Researcher: The target is a lysozyme inhibitor LprI-like N-terminal domain-containing protein from Colwelliaceae.

Target sequence: MIYKKTLLALSLLYPLLMMNPAYAVKSINVCQQQTAEQLSSAAMSRCLDGVISSVDRELQTWVNLHTFNLEEKALVNGRYSALKMFKRSQSNFITYRENDCRWQYLAISPEKGANIAYKTCYVLLSKSRISTLSKIKTTNPTT

Starting minibinder: MDTNREQQQDMFDRLIDVLDDIEEAEGDKEKLEELQKQFPGIREEIKEKKLYENLELAEELQKAVAKKIEEA

Here is the predicted structure of the unmutated complex.
Amino acid sequence: MIYKKTLLALSLLYPLLMMNPAYAVKSINVCQQQTAEQLSSAAMSRCLDGVISSVDRELQTWVNLHTFNLEEKALVNGRYSALKMFKRSQSNFITYRENDCRWQYLAISPEKGANIAYKTCYVLLSKSRISTLSKIKTTNPTT
Amino acid sequence: MDTNREQQQDMFDRLIDVLDDIEEAEGDKEKLEELQKQFPGIREEIKEKKLYENLELAEELQKAVAKKIEEA
């Protein structure tokens, strides 16, 4: 009973923090719209830094959730292999994203648009990973 | 833990920001000279931390800024 009121207060504060206009609307499409009249590679690239920051936070949230769930399962059943493979899978994803986006940059550089290609690749691969992780159910018993 | 790989990526991220800075500073000799001052430190860091995947890009950017200073 008492902790429910505390949890409700935290839940109400969380949406208020997320209503910041500068934080709420960051996507590739928004950056394209905001920088279309500038016709500037650097302006688009700078806008994409905000989108990268947003997907990095969201990805880490999902990684932490699955890590926590797998740690709890390992403590209960004494089997650590799923946790170990998840950590390896995530590490391999980070390395893959770095390499897959860097070669696209280097194939274009020093021409304009190399930064846009790199940062767009980073956002899209991260969103795809987030989508995958968000569809995998956890065994959280607090539902 | 691959600390070198992470440092290579951190240097890459720094260098691609420098490219945007060069584009934004075009025609502004004072800003271009400030950017030029970064390269001795960048090259020393590449050497000290063995970040040689970034060496060619750093050299190309250093050359690009020097050319734009001459044009400014």

Modeller: All structures and outcomes here come from comparing computed predictions of the interface, not from measurement.

Researcher: What do I16V, D20F and E23D, in the binder's first helix, do?

Modeller: They are predicted to weaken binding greatly, and no reliable pose emerges. The original Asp20 hydrogen-bonds to target Ser45 and Asn115 and pairs with Arg46 and Lys119. Phenylalanine may fit that polar site badly, though shortening binder Ile16 and Glu23 could also matter.

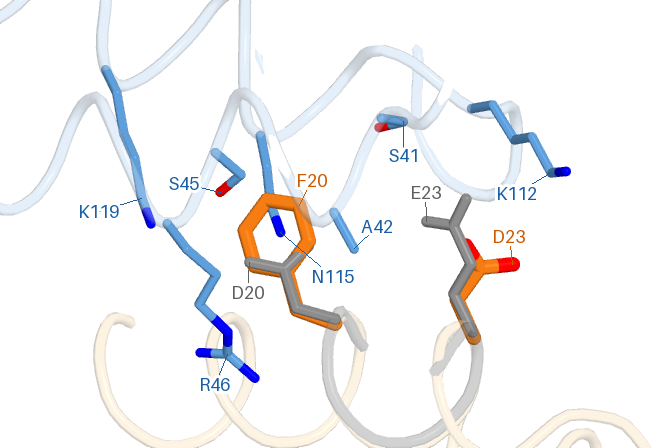
D20F and E23D overlaid on the earlier pose, with old side chains gray, new ones orange and target residues, including Ser45 and Lys112, blue. The close-ups each come from a single predicted structure, whose polar contacts are dashed; only those that persist from model to model count as bonds in the text.

Researcher: And F12L with D21Y, in the same helix?

Modeller: This ranks far worse than the start and cannot be placed confidently. Binder Phe12 lay against target Arg102, Tyr105 and Tyr118, while Asp21 paired with target Arg46. Losing either ring or charge could be responsible.

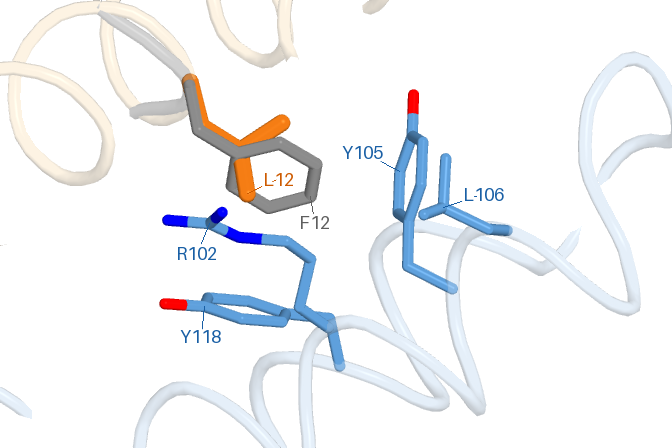
F12L overlaid on the earlier pose, near target Arg102, Tyr105 and Tyr118.

Researcher: What about Q9N and L19F, plus E60V in the third helix?

Modeller: The ranking holds about level, so the start remains the incumbent, the best design so far. Phe19 and Val60 reach target Pro110, perhaps offsetting the hydrogen bonds to target Arg102 and Tyr118 that the shorter Asn9 loses.

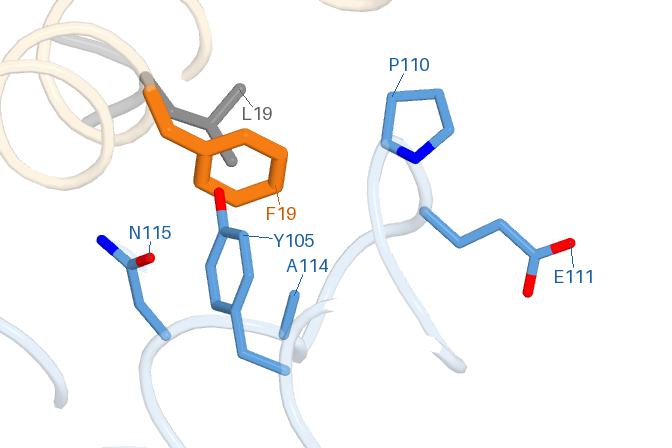
L19F with target Tyr105, Pro110 and Asn115.

Researcher: How do F12A, D21A and L57I fare?

Modeller: The modelled interaction gets much weaker, with no dependable pose. The alanines remove the same ring and charge as in round two, and L57I reshapes a side chain that touched target Tyr105.

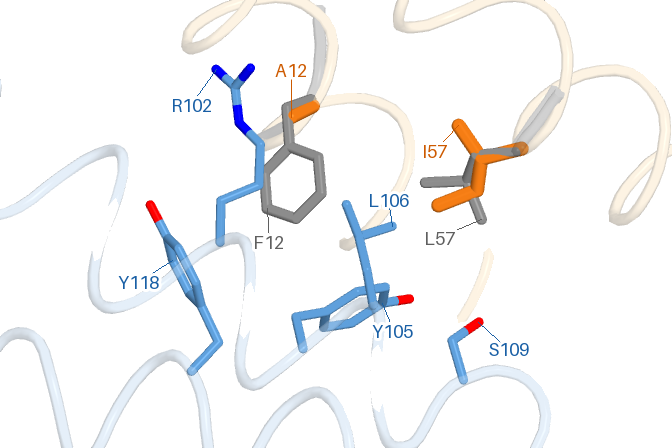
F12A and L57I overlaid on the earlier pose, near target Tyr105 and Tyr118.

Researcher: And D20W with E53Q?

Modeller: They rank far worse, and the binder's placement is uncertain. Bulk at binder position 20 again looks unwelcome, but glutamine also lacks the charge that paired Glu53, in the third helix, with target Arg102.

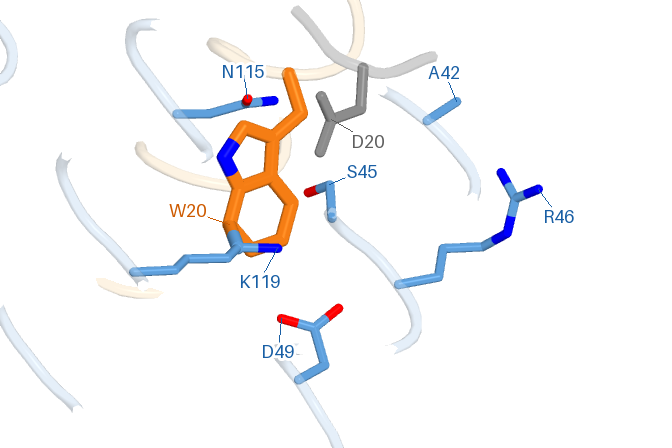
D20W with target Ser45, Arg46 and Lys119.

Researcher: What happens with R5F, Q9M and E24D?

Modeller: Predicted binding weakens sharply, leaving no trustworthy pose. Nonpolar replacements cannot reproduce Arg5's salt bridge to target Glu98 or binder Gln9's hydrogen bonds, which may explain it.

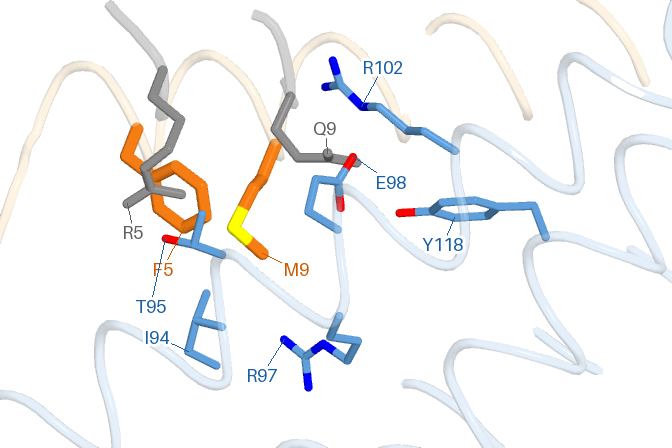
Q9M and R5F with target Glu98, Arg102 and Tyr118.

Researcher: What comes of D13L and D20P?

Modeller: The pair is predicted to strengthen binding greatly, giving a new incumbent. Leu13 rests on target Tyr118, which Asp13 only grazed, and a nonpolar side chain plausibly suits that ring. Pro20 gives up aspartate's polar bonds but sits against target Ala42, Arg46 and Asn115. Neither change can be credited alone.

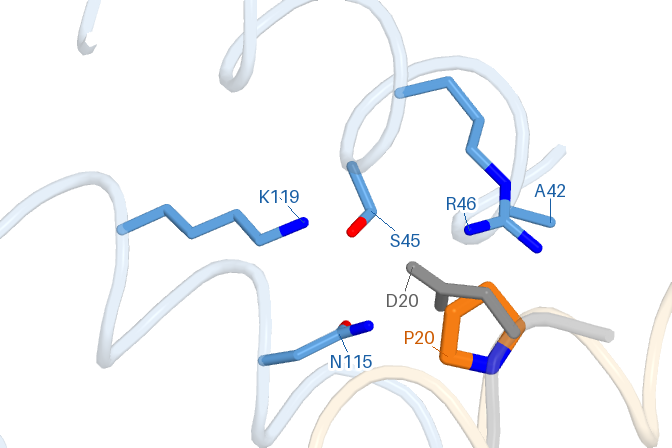
D20P with target Ala42, Arg46 and Asn115.

Researcher: What about P20D with E23D?

Modeller: That ranks worse than the incumbent. Asp20 regains polar bonds, but the shorter Asp23 loses its packing and side-chain hydrogen bond with target Ser41, despite pairing with Lys112. Binder Glu60 also leaves target Ser109 and Pro110.

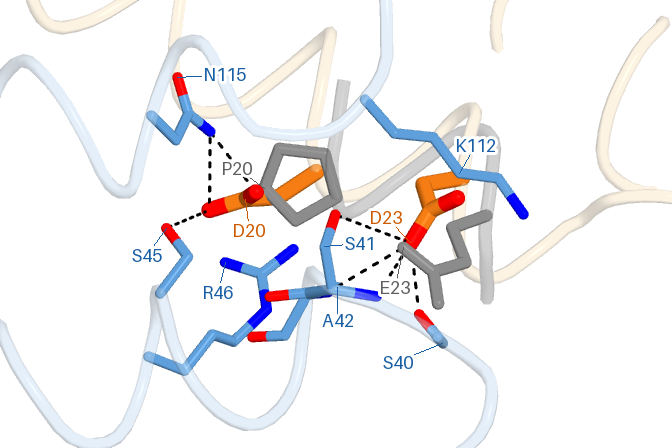
E23D and P20D with target Ser41, Ser45 and Lys112.

Researcher: And L19I with E23R?

Modeller: The modelled interaction becomes far weaker. The binder shifts, Ile19 loses target Tyr105, and Arg23 lacks glutamate's hydrogen bonds around target Ser40, Ser41 and Ala42. The start of this target helix probably prefers an acidic partner.

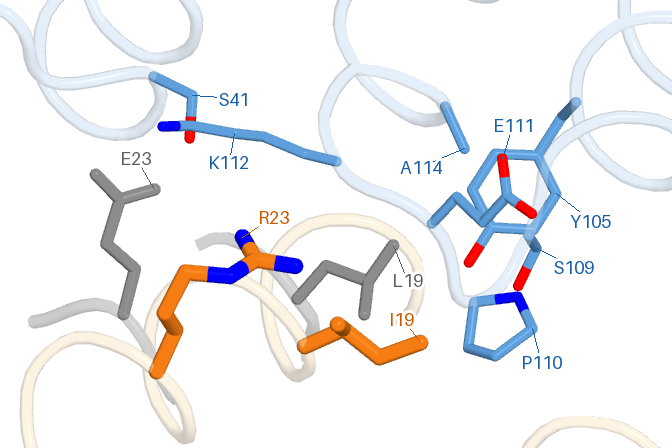
E23R and L19I with target Ser41, Tyr105 and Lys112.

Researcher: How do L57V and A64H do in the third helix?

Modeller: They rank better and are carried forward. Val57 largely withdraws from target Tyr105 and Leu106, while His64 settles against target Pro110, which alanine hardly reached. That added packing may outweigh the loss.

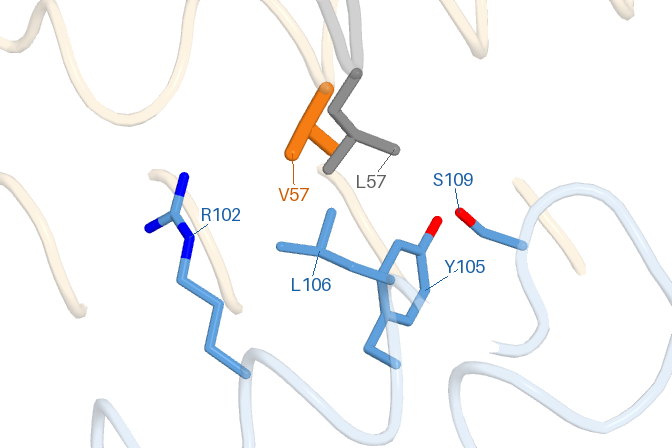
L57V with target Tyr105 and Leu106.

Researcher: What does P20D do alongside E60I?

Modeller: Predicted binding is essentially unchanged, and the incumbent stays. Asp20 recovers bonds to target Ser45, Asn115 and Lys119, while Ile60 loses glutamate's hydrogen bond to target Ser109. The effects may cancel.

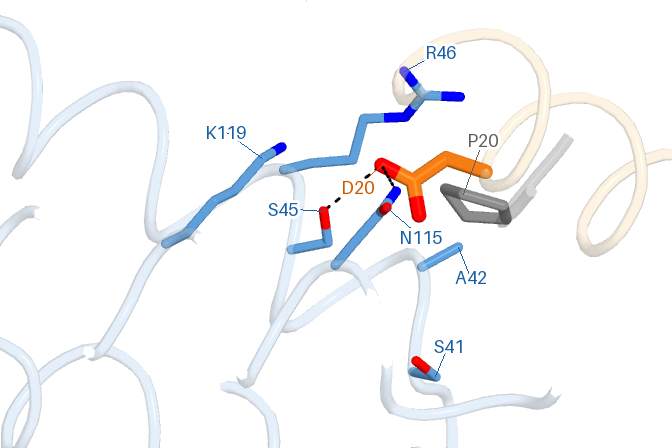
P20D with target Ser45, Asn115 and Lys119.

Researcher: And E24R with E53G?

Modeller: The design ranks worse. Glu24 touched target Ala42, whereas arginine brings a positive charge near target Arg46, suggesting repulsion. Gly53 keeps a backbone hydrogen bond to target Arg102 but may loosen its own helix.

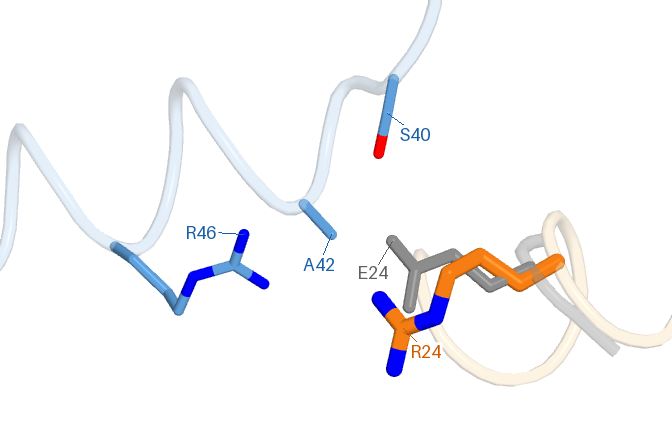
E24R with target Ala42 and Arg46.

Researcher: What about F12V and E53K?

Modeller: They are predicted to weaken binding. Val12 keeps target Tyr118 but loses Arg102 and Tyr105, and a new salt bridge from Lys53 to target Glu98 apparently cannot compensate.

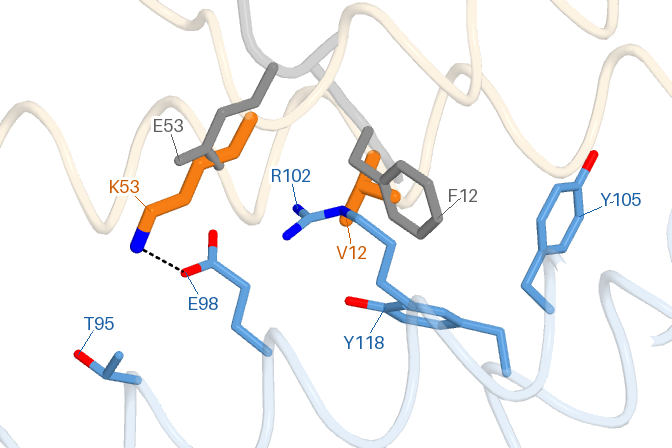
F12V and E53K with target Glu98, Arg102 and Tyr118.

Researcher: How do I16M, P20D and V57E fare?

Modeller: The modelled interaction gets stronger, making this the incumbent. Flexible Met16 keeps isoleucine's packing partners and reaches target Lys119, while Asp20 restores polar bonds. Glu57 hydrogen-bonds to target Tyr105 and Ser109 and lies against Leu106, where valine made little contact. Any of these could contribute.

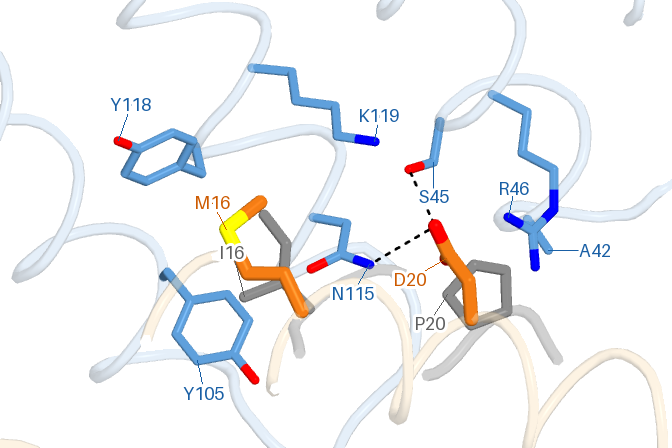
P20D and I16M with target Ser45, Asn115 and Lys119.

Researcher: And E53D with L61A?

Modeller: They rank far worse, which the contacts hardly explain. Asp53 still pairs with target Arg102, and Leu61 only brushed the target, although binder Phe12 now loses target Leu106.

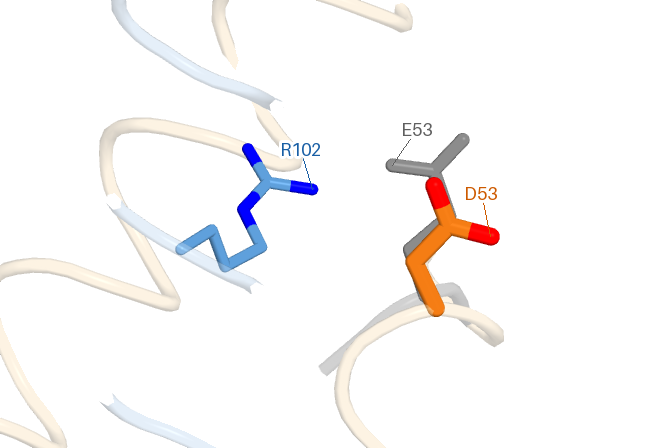
E53D with target Arg102.

Researcher: What happens with D17E, E24K and E53D?

Modeller: Predicted binding falls steeply. Lys24 replaces a salt bridge to target Arg46 with likely repulsion, and binder Asp21 loses that partner too. Asp53 scarcely reaches target Arg102, and Glu17 makes no lasting contact.

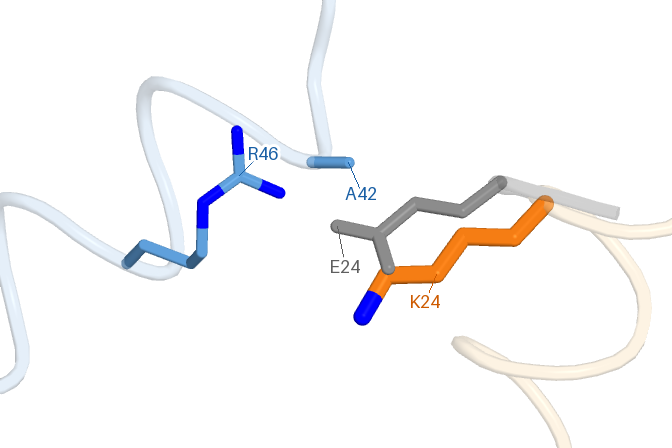
E24K with target Ala42 and Arg46.

Researcher: What about F12Y with L15E?

Modeller: The modelled interaction weakens. Tyr12 keeps only target Arg102, so its hydroxyl may fit poorly. Glu15, like leucine, just skims target Tyr105, though its charge could also matter.

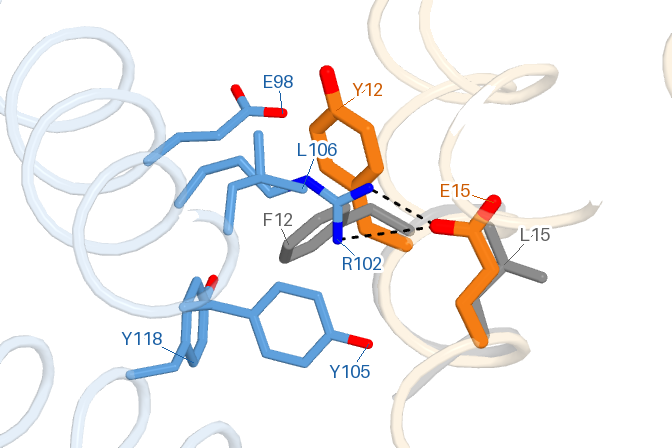
F12Y and L15E with target Arg102, Tyr105 and Tyr118.

Researcher: And E24D, with E33L in the second helix?

Modeller: They rank about the same and are not kept. Asp24 preserves the salt bridge to target Arg46, suggesting charge matters more than length here. Binder position 33 makes no steady contact either way.

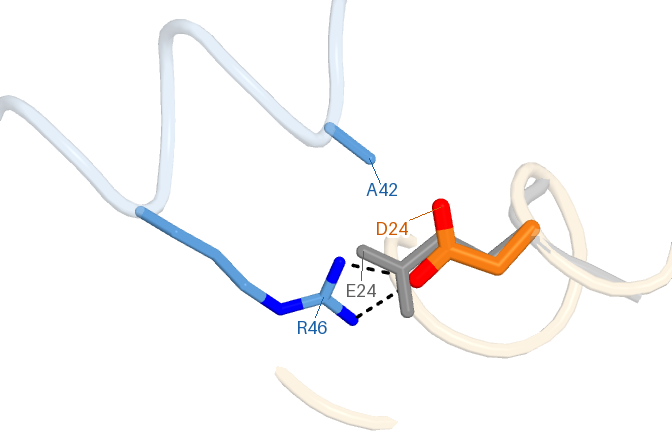
E24D with target Ala42 and Arg46.

Researcher: How do F12L, E26F and E57H do?

Modeller: They rank worse. Leu12 loses target Leu106 and Tyr118, and His57 drops the hydrogen bond to target Ser109. Phe26, in a binder loop, loses glutamate's faint contact with target Lys112.

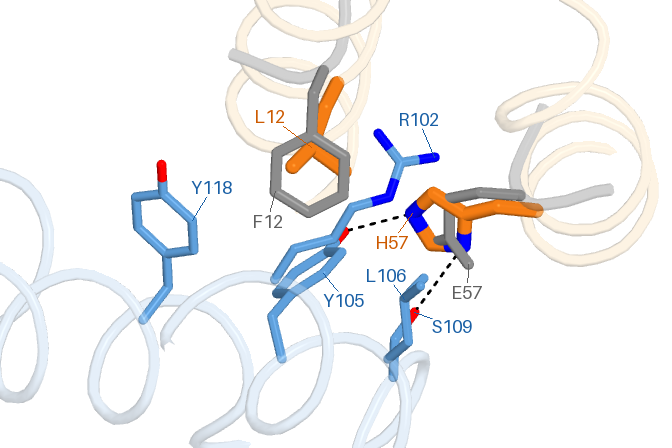
E57H and F12L with target Tyr105, Ser109 and Tyr118.

Researcher: Which design ranks best overall?

Modeller: The one carrying D13L, I16M, L57E and A64H, which ranks far better than the start and has a confidently predicted interface: MDTNREQQQDMFLRLMDVLDDIEEAEGDKEKLEELQKQFPGIREEIKEKKLYENLEEAEELQKHVAKKIEEA

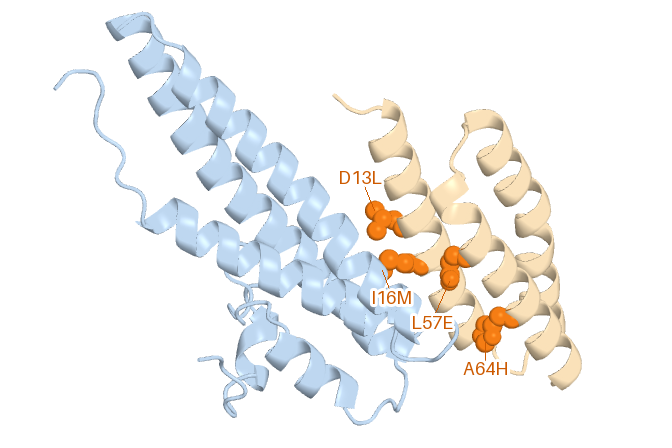
The final complex, with the target pale blue, the binder pale orange and side chains that differ from the start as orange spheres.

Researcher: What does this target want from a binder?

Modeller: The changes come in groups, so individual preferences are inferred. The predictions favor a nonpolar first-helix face of Phe12, Leu13, Met16 and Leu19 over target Tyr105 and Tyr118. Beside it, binder Arg5 and Gln9 supply polar partners for target Glu98 and Arg102. The predictions also favor acids at binder positions 21 and 24 facing target Arg46, Glu23 reaching target Ser41, and aspartate or proline at binder position 20. From the third helix, Glu53 pairs with target Arg102, Glu57 bonds to target Tyr105 and Ser109, and His64 rests on target Pro110. The predictions argue against replacing binder Phe12, Glu23 or Glu53, putting a large aromatic at position 20, or placing a positive charge at position 24.